Scientist: The target is an ankyrin repeat domain-containing protein from bacteria. Numbered straight along the chain, its sequence is: MVKEFVIAAHGNLEKTKVMLAAEPGLVNATWDWGGGDFEQAIGGAGHMGRKDIADFLISQGARMDIFVAAMLGDLDLVKAWLQAQPHQATARGPHGIPLLVHAQMGAKNGVKEASGVVEFLQSMAASQKA
The binder is a nanobody, numbered the same way, and the starting design is: QVQLQESGGGLVQAGGSLRLSCAASGRTSSTKTMGWFRKAPGKEREFVAAIDERIGIIYYADSVKGRFAFSRDNAKNTVYLQMNSLKPEDTAVYYCVAGNSRGGAIFFEEYYDYWGQGTQVTVSS

Structure prediction before any mutation:
């Protein structure tokens, strides 16, 4: 049930709504893909750029992280997170997916403010020494 | 090291079909994702199709969805792109790609380590 719900949140808003209505406890349920690759439904929506699914899950009590904030284009929140926890700039989300990819997927799917997060993160990477 | 060899490109009339193949050789066990990108004249490279192996879902670019079908033969380390209902705007060099990208990363060319030489597909009106 948890695995199926996490998979649904990667791209199927209607199934996500139906499953959560039937089992509200799924909202923050976590699936272990093995090797410590943990994922909640909102994480799948995050790296797939599905703002519609992420917004729905947040409205139902899903916890948010820096990766979802990046996809949603919340530049102020991303900056605040990195100011408090600078090492999150190199952190990996579900499946080892980089923070930048989350913003890129938001931008790709029409989340306009995510482009600003893409630019910000790319400017940080460009200023770092190899 | 992984080497990718595309085949199946060519000239076809609009409405026609082609099947692209990509055979992988070398240390193929070190790559978990294979897919296709294309480069049309005057455009940047764009994602066409790939599989997210963790969840078993095949993703397509919106411009080809419903017309192209991606498939894989694991025994032969080969992926295919069946291209139906071809349009002049599908004219491009098609590249087979391989790497360890997963989830949203599969859509972006910079997350693929290995690229084929490309095969030309030309769709005449």
């Amino acid at each position: 049930m948890v695995k199926e719900f996490v998979i649904a949140a990667h791209g199927n808003l209607e199934k996500t709504k139906v499953m959560l209505a039937a089992e509200p406890g799924l909202v923050n349920a976590t699936w272990d893909w093995g090797g410590g690759d943990f994922e909640q439904a909102i994480g799948g929506a995050g790296h797939m750029g599905r703002k519609d699914i992420a917004d729905f899950l947040i409205s139902q009590g899903a916890r948010m992280d820096i990766f979802v904030a990046a996809m949603l284009g919340d530049l102020d929140l991303v900056k605040a997170w990195l100011q408090a926890q600078p090492h999150q700039a190199t952190a990996r989300g579900p499946h080892g997916i980089p923070l930048l990819v989350h913003a890129q997927m938001g931008a790709k799917n029409g989340v306009k403010e995510a482009s600003g997060v893409v630019e910000f993160l790319q400017s940080m990477a460009a200023s770092q020494k190899a | 090291q992984v080497q990718l060899q595309e085949s199946g490109g060519g000239l076809v009339q609009a409405g026609g079909s082609l099947r692209l193949s990509c055979a992988a050789s070398g240390r193929t066990s070190s790559t978990k994702t294979m897919g296709w990108f294309r480069k049309a004249p005057g455009k940047e490279r764009e994602f066409v199709a790939a599989i997210d192996e963790r969840i078993g879902i095949i993703y397509y670019a919106d411009s080809v969805k419903g017309r192209f079908a991606f498939s894989r033969d694991n025994a032969k380390n080969t992926v295919y792109l069946q291209m139906n209902s071809l349009k002049p705007e599908d004219t491009a060099v098609y590249y087979c790609v391989a790497g360890n990208s997963r989830g949203g990363a599969i859509f972006f060319e910079e997350y693929y380590d290995y690229w084929g030489q490309g095969t030309q597909v030309t769709v005449s009106s």

Colleague: Every structure here, and every call of stronger or weaker binding, comes from computation; no measurement has confirmed any of it.

Scientist: The first candidate is G104W/Y111D, both in CDR3. Does it bring about stronger binding than the starting design, our first reference?

Colleague: No, binding is predicted to weaken greatly. In the reference, G104 pairs backbone to backbone with the target's H47, and Y111 rests against the target's V101. With both substitutions in place, the model no longer settles on a reliable placement. A bulky ring at 104 may crowd the backbone pairing, and a charged aspartate is a poor partner for a valine, but the two effects can't be separated here.

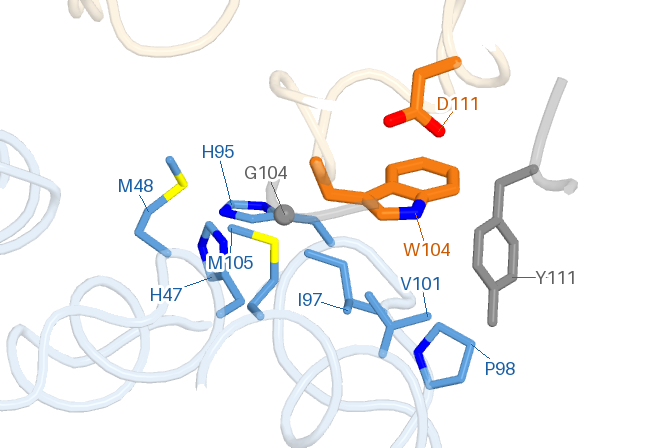
Close-up of G104W/Y111D, with the old side chains gray, the new ones orange and target residues such as H47, V101 and M105 blue. Throughout, dashed lines are the polar contacts of just the one model drawn; some don't hold up in repeat predictions, and the text doesn't count them.

Scientist: Take G104 alone, then. Would G104R leave the binder binding the target any differently from the reference?

Colleague: Yes, far more weakly, by prediction. This one isolates the position: the glycine's backbone hydrogen bonding with H47 is no longer modelled with any confidence once arginine is there. Arginine and tryptophan are both large, so the likely problem is lack of room beside H47.

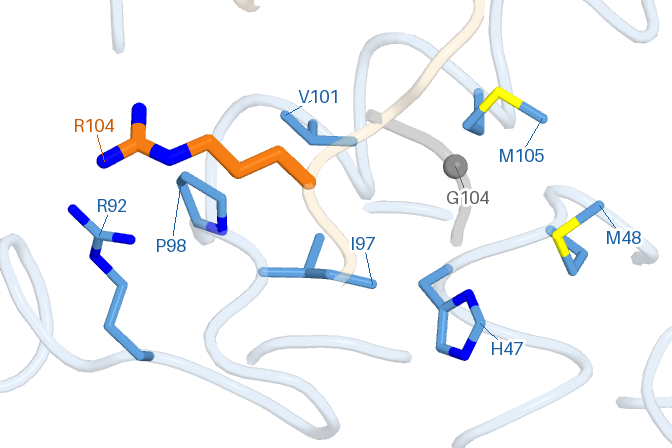
Close-up of G104R, laid onto the earlier design's pose, near the target's H47, M48 and R92.

Scientist: Next is I55A/F107Q, one substitution in CDR2 and one in CDR3. Can this variant out-bind the reference?

Colleague: No, it is expected to fall far short. I55 sits against the target's H10 and W33, while F107 covers M48, M105 and the chain of K108. Alanine offers much less greasy surface, and glutamine puts a polar group where the target is largely hydrophobic. That probably costs contact at one or both sites, though the pair doesn't say which matters more.

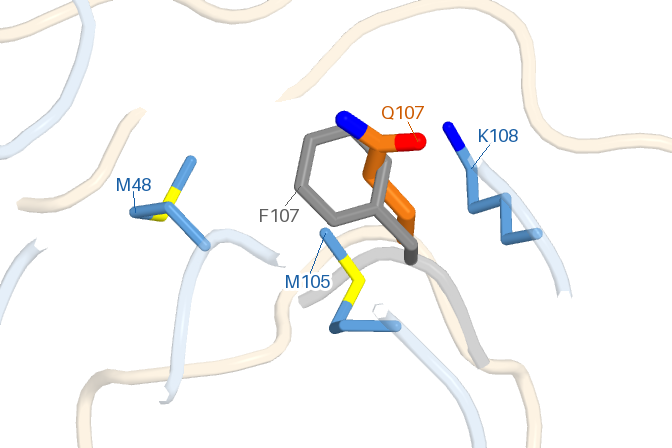
Close-up of F107Q, laid onto the earlier design's pose, near the target's M48, M105 and K108.

Scientist: Choose one label for G103V, in CDR3: beneficial, detrimental or neutral.

Colleague: Detrimental, and strongly so in the predictions. G103 makes only light contact with the target's H47, M48 and I97, so little is lost by removing the glycine itself. The trouble is more likely what gets added: valine's branched side chain needs space, and the model finds no dependable pose with it.

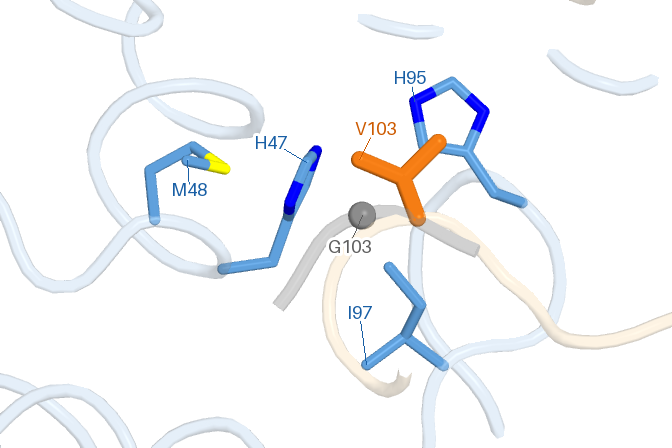
Close-up of G103V beside the target's H47, M48, H95 and I97.

Scientist: Now Y59L/F107L, in CDR2 and CDR3. Does it bring about stronger binding?

Colleague: No, the computed binding is far weaker. Both aromatic residues touch the target's M48, and F107 also reaches M105 and K108. Leucine is still hydrophobic, so greasiness alone doesn't seem to be enough; the broad face of an aromatic ring probably counts at one of these positions or both.

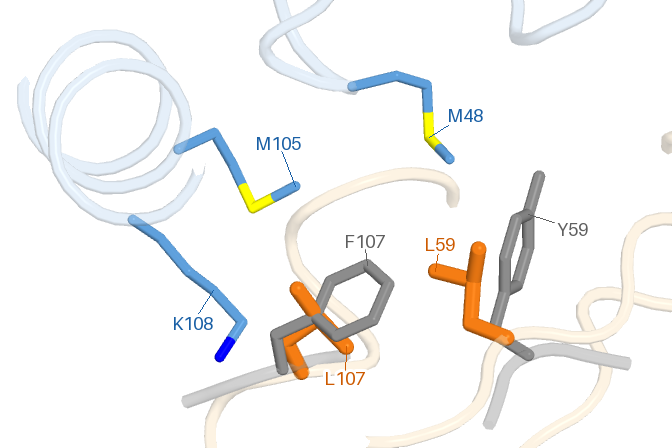
Close-up of Y59L/F107L around the target's M48, M105 and K108.

Scientist: Y112L is near the end of CDR3. Would it leave the binder binding any differently?

Colleague: Yes, more strongly, according to the prediction, so Y112L is carried forward into the reference. Contacts don't explain it: neither the tyrosine nor the leucine holds a steady contact with the target. An indirect effect within the loop is possible, but nothing here shows one.

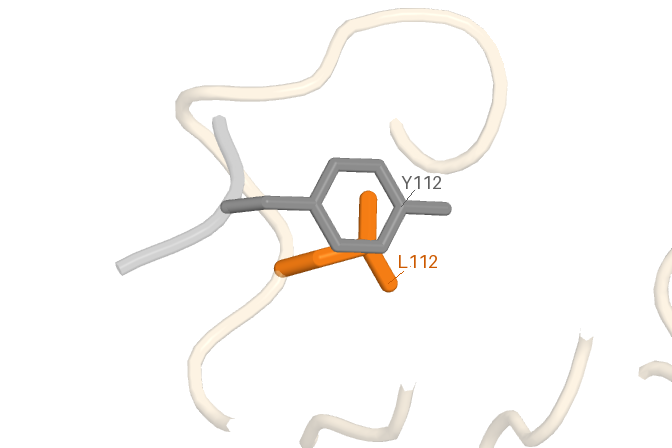
Close-up of Y112L, with no target residue close enough to be drawn.

Scientist: With Y112L in place, can the Y111V variant out-bind the reference?

Colleague: No, it falls far short in the predictions. Y111 lies against the target's P98 and V101. Valine is hydrophobic too, but it is smaller and has no ring, so it likely covers less of that patch. The modelled interface loses its definition.

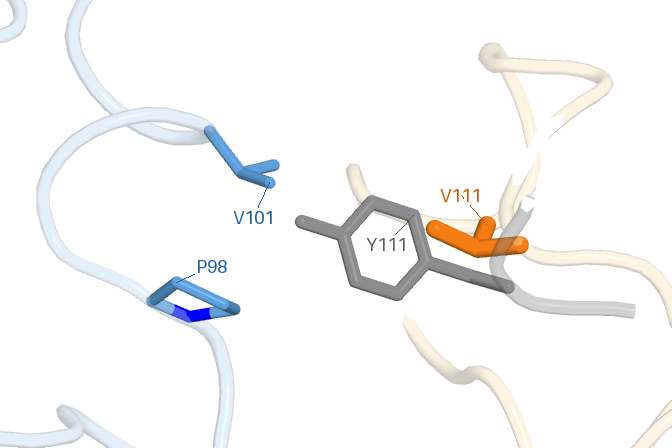
Close-up of Y111V near the target's P98 and V101.

Scientist: Choose one label for Y59W, back in CDR2.

Colleague: Neutral: predicted binding is about the same, and the reference keeps its tyrosine. W59 still covers the target's M48 and also reaches H10, but elsewhere F108 gives up its contact with V101. The gain and the loss may offset each other. Either way, a large aromatic residue is tolerated at 59.

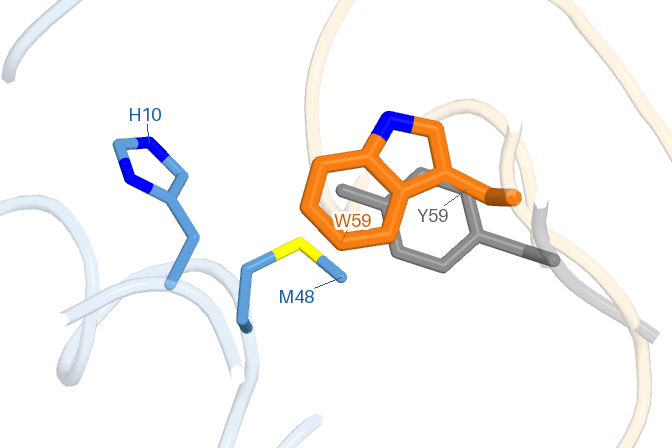
Close-up of Y59W near the target's H10 and M48.

Scientist: G103 again, this time G103L. Does stronger binding result?

Colleague: No, binding is again predicted to weaken greatly. Leucine is a hydrophobic residue facing M48 and I97, which sounds like a match, yet no trustworthy pose emerges. As with valine, the simplest inference is that the loop passes too close to the target here to fit a side chain.

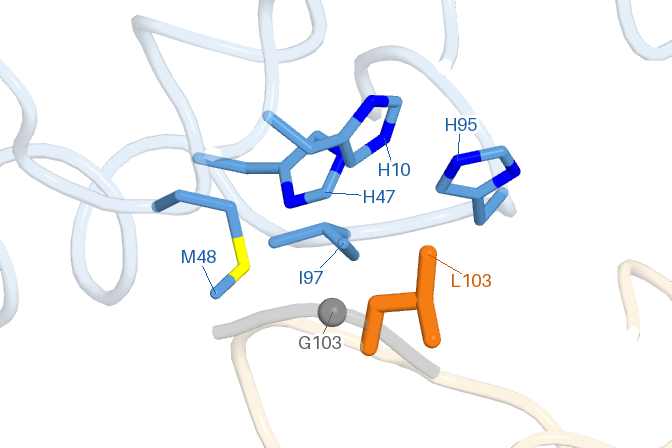
Close-up of G103L near the target's H10, H47, M48, H95 and I97.

Scientist: R102K/G103R changes two neighbors in CDR3. Would that leave binding any different?

Colleague: Yes, much weaker, as modelled. R102 hydrogen-bonds to the target's H95 and lies against it, and neither contact can be placed reliably in the variant. Lysine keeps the positive charge, so charge loss isn't the explanation. The arginine at 103 adds bulk at a tight spot and may be the larger problem, but the pair leaves that open.

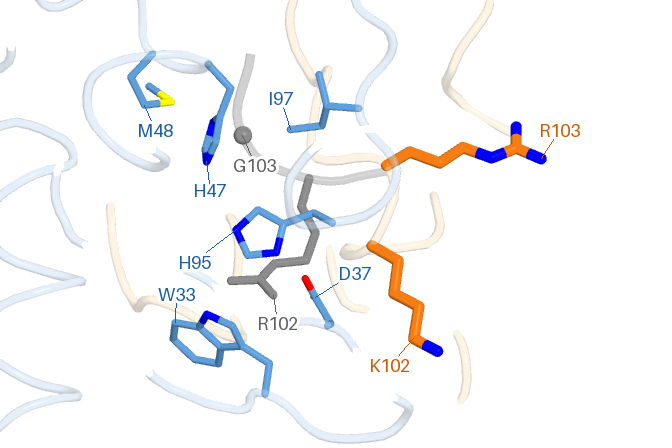
Close-up of R102K/G103R, laid onto the earlier design's pose, near the target's W33, D37, H47 and H95.

Scientist: Can I55W/R102Y, in CDR2 and CDR3, out-bind the reference?

Colleague: No, it is predicted to fall short, though less severely than many of the others. W55 touches I7 and H10 as well as W33, and R54 gains a salt bridge with the target's D37. Y102 still rests on H95 but loses arginine's hydrogen bond and its charge. That loss may outweigh the added contacts, though the two substitutions weren't separated.

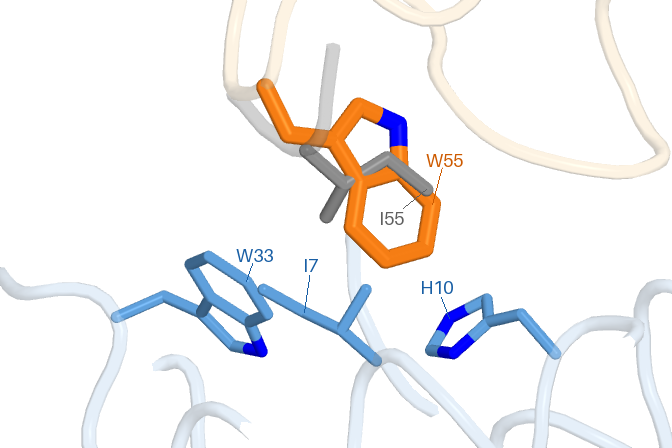
Close-up of I55W near the target's I7, H10 and W33.

Scientist: Choose one label for G103Y.

Colleague: Detrimental, by a wide margin in the predictions. An aromatic ring does no better than valine or leucine beside H47, M48 and I97. Greasy, branched or aromatic, each side chain leaves the model without a dependable interface, which again fits a shortage of space.

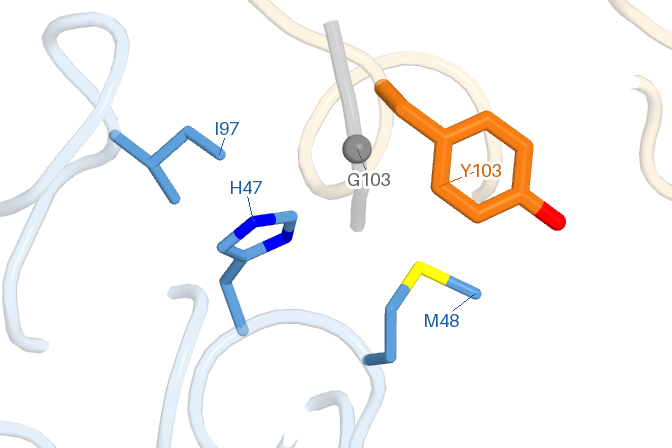
Close-up of G103Y near the target's H47, M48 and I97.

Scientist: I57M/I106M swaps one isoleucine in CDR2 and another in CDR3. Does it bring about stronger binding?

Colleague: Yes, stronger binding is predicted, and both methionines join Y112L in the reference. The contacts don't account for it. I57 only grazes the target's I7 and H10, M57 holds nothing steadily, and position 106 has no steady contact before or after. Methionine is more flexible than isoleucine, but whether that helps, and at which position, is unresolved.

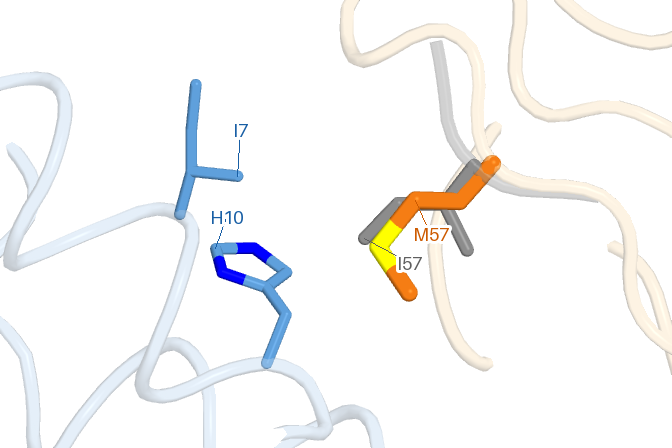
Close-up of I57M near the target's I7 and H10.

Scientist: G103A/E109F puts the smallest possible side chain at 103, with a second CDR3 change. Would binding differ?

Colleague: Yes, it is computed to be far weaker. E109 has no steady target contact to lose, though a new phenylalanine there could still disturb the loop. Alanine adds just a methyl group at 103, so the result is consistent with a strict need for glycine, but E109F keeps it from being proof.

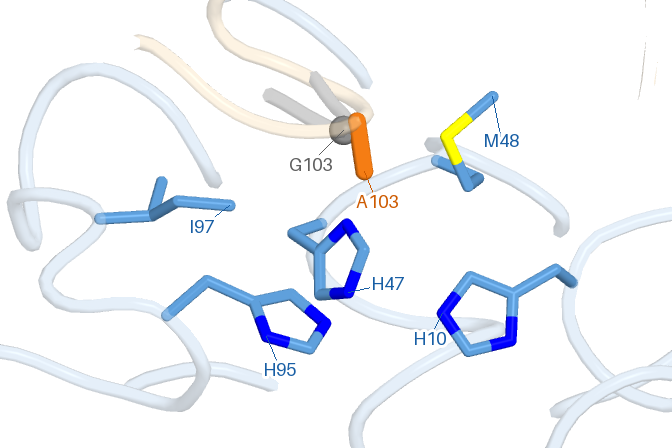
Close-up of G103A near the target's H10, H47, M48, H95 and I97.

Scientist: Can T31I, in CDR1, out-bind the reference?

Colleague: No, it falls short in the predictions. Neither threonine nor isoleucine holds a steady contact with the target, and R102 even gains a salt bridge with D37. The contacts therefore don't explain the drop. A gained contact in a model doesn't guarantee a better predicted binder.

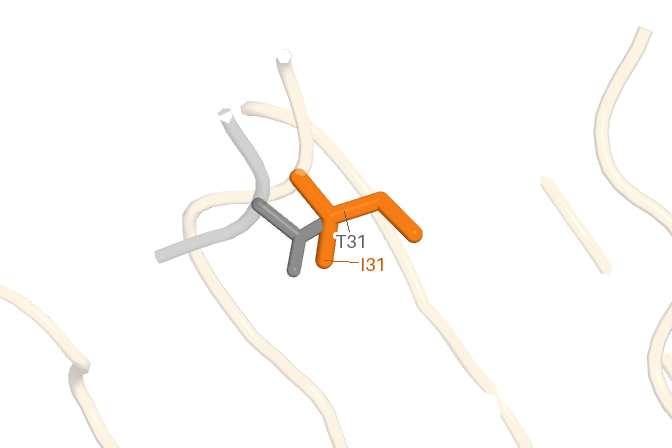
Close-up of T31I, with no target residue close enough to be drawn.

Scientist: Choose one label for G104I/F108Y, both in CDR3.

Colleague: Detrimental, and heavily so by prediction. G104 has its backbone hydrogen bonding with H47, and F108 lies over V101, Q104 and M105 of the target. Isoleucine is another bulky replacement at 104, in line with what arginine does there alone. Whether the hydroxyl added at 108 also hurts can't be told from this pair.

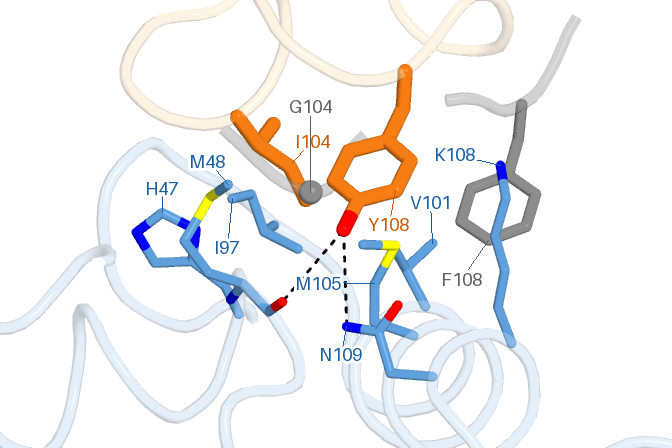
Close-up of G104I/F108Y near the target's H47, V101, M105 and K108.

Scientist: K32Y/E53R changes CDR1 and CDR2 together. Does stronger binding result?

Colleague: Yes, binding is predicted to strengthen, and both substitutions are carried forward. Neither position touches the target steadily before or after. Elsewhere, M57 now meets H10, R102 forms a salt bridge with D37 and A105 meets V101; in exchange, R54 loses a hydrogen bond to the backbone of W33, and I55 lets go of I7 and H10. The benefit looks indirect, and its source within the pair is unknown.

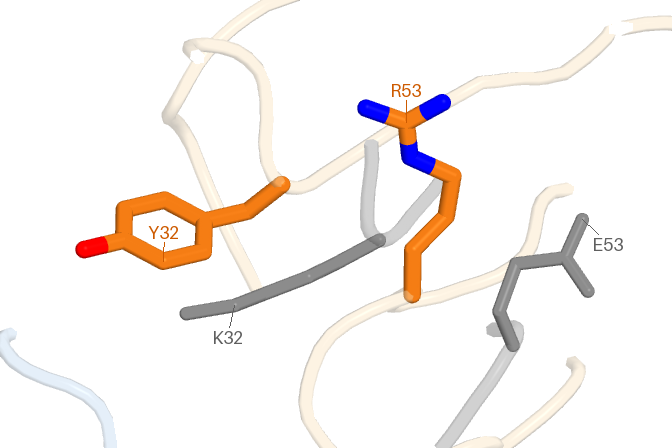
Close-up of K32Y/E53R, with no target residue close enough to be drawn.

Scientist: Against that reference, would I55F leave the binder binding any differently?

Colleague: Yes, far more weakly, in the model's estimate. F55 keeps the contact with W33 and adds H95, and G104 regains backbone pairing with H47, but M57 loses H10. That one loss seems small for so large a drop, so the contacts explain it only partly. The larger ring may fit poorly at 55.

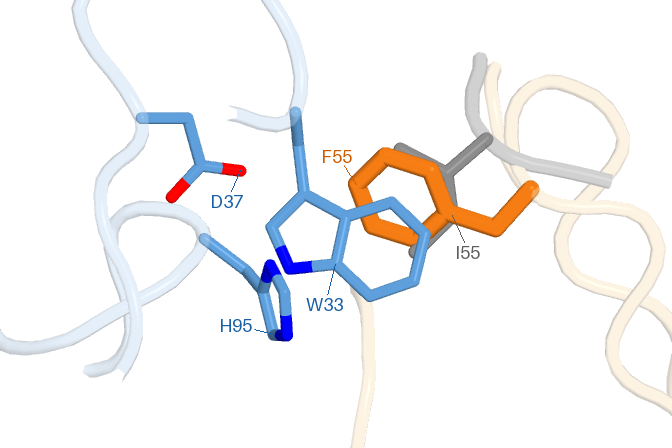
Close-up of I55F near the target's W33, D37 and H95.

Scientist: Which design stands as the overall best?

Colleague: The reference carrying K32Y, E53R, I57M, I106M and Y112L, which is predicted to bind far better than the starting design. Its sequence is: QVQLQESGGGLVQAGGSLRLSCAASGRTSSTYTMGWFRKAPGKEREFVAAIDRRIGMIYYADSVKGRFAFSRDNAKNTVYLQMNSLKPEDTAVYYCVAGNSRGGAMFFEEYLDYWGQGTQVTVSS

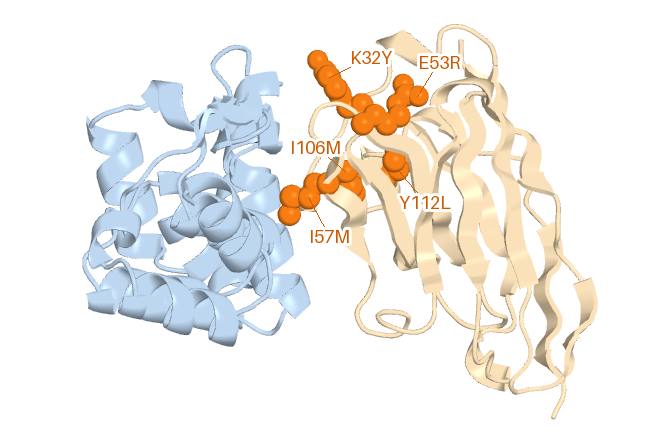
The whole final complex, with the target pale blue, the binder pale orange and the side chains that differ from the start as orange spheres.

Scientist: What does this target want from a binder?

Colleague: The predictions favor a mostly hydrophobic CDR3 surface, anchored by a few polar contacts. F107 and F108 cover M105 and the chain of K108, with F107 also on M48. Y111 meets V101 and hydrogen-bonds to Q104. Keep a large aromatic at 111, since valine alone fails there, and preferably at 107, where both replacements fail, though only in pairs. At 59, tyrosine and tryptophan are predicted to do equally well.

Keep glycine at 103 and 104. Every replacement tried at either position is predicted to be far worse, several of them as single changes. In CDR2, keep I55 against W33: phenylalanine alone does badly, and alanine and tryptophan fail in pairs. R102 suits D37 and H95, since it can pair with the acid and lie against the histidine, though its replacements were never tested alone.

The helpful changes sit mostly away from steady target contacts, so positions outside the core are worth exploring. T31I is the caution: a change out there can hurt too, even when the model shows a new salt bridge.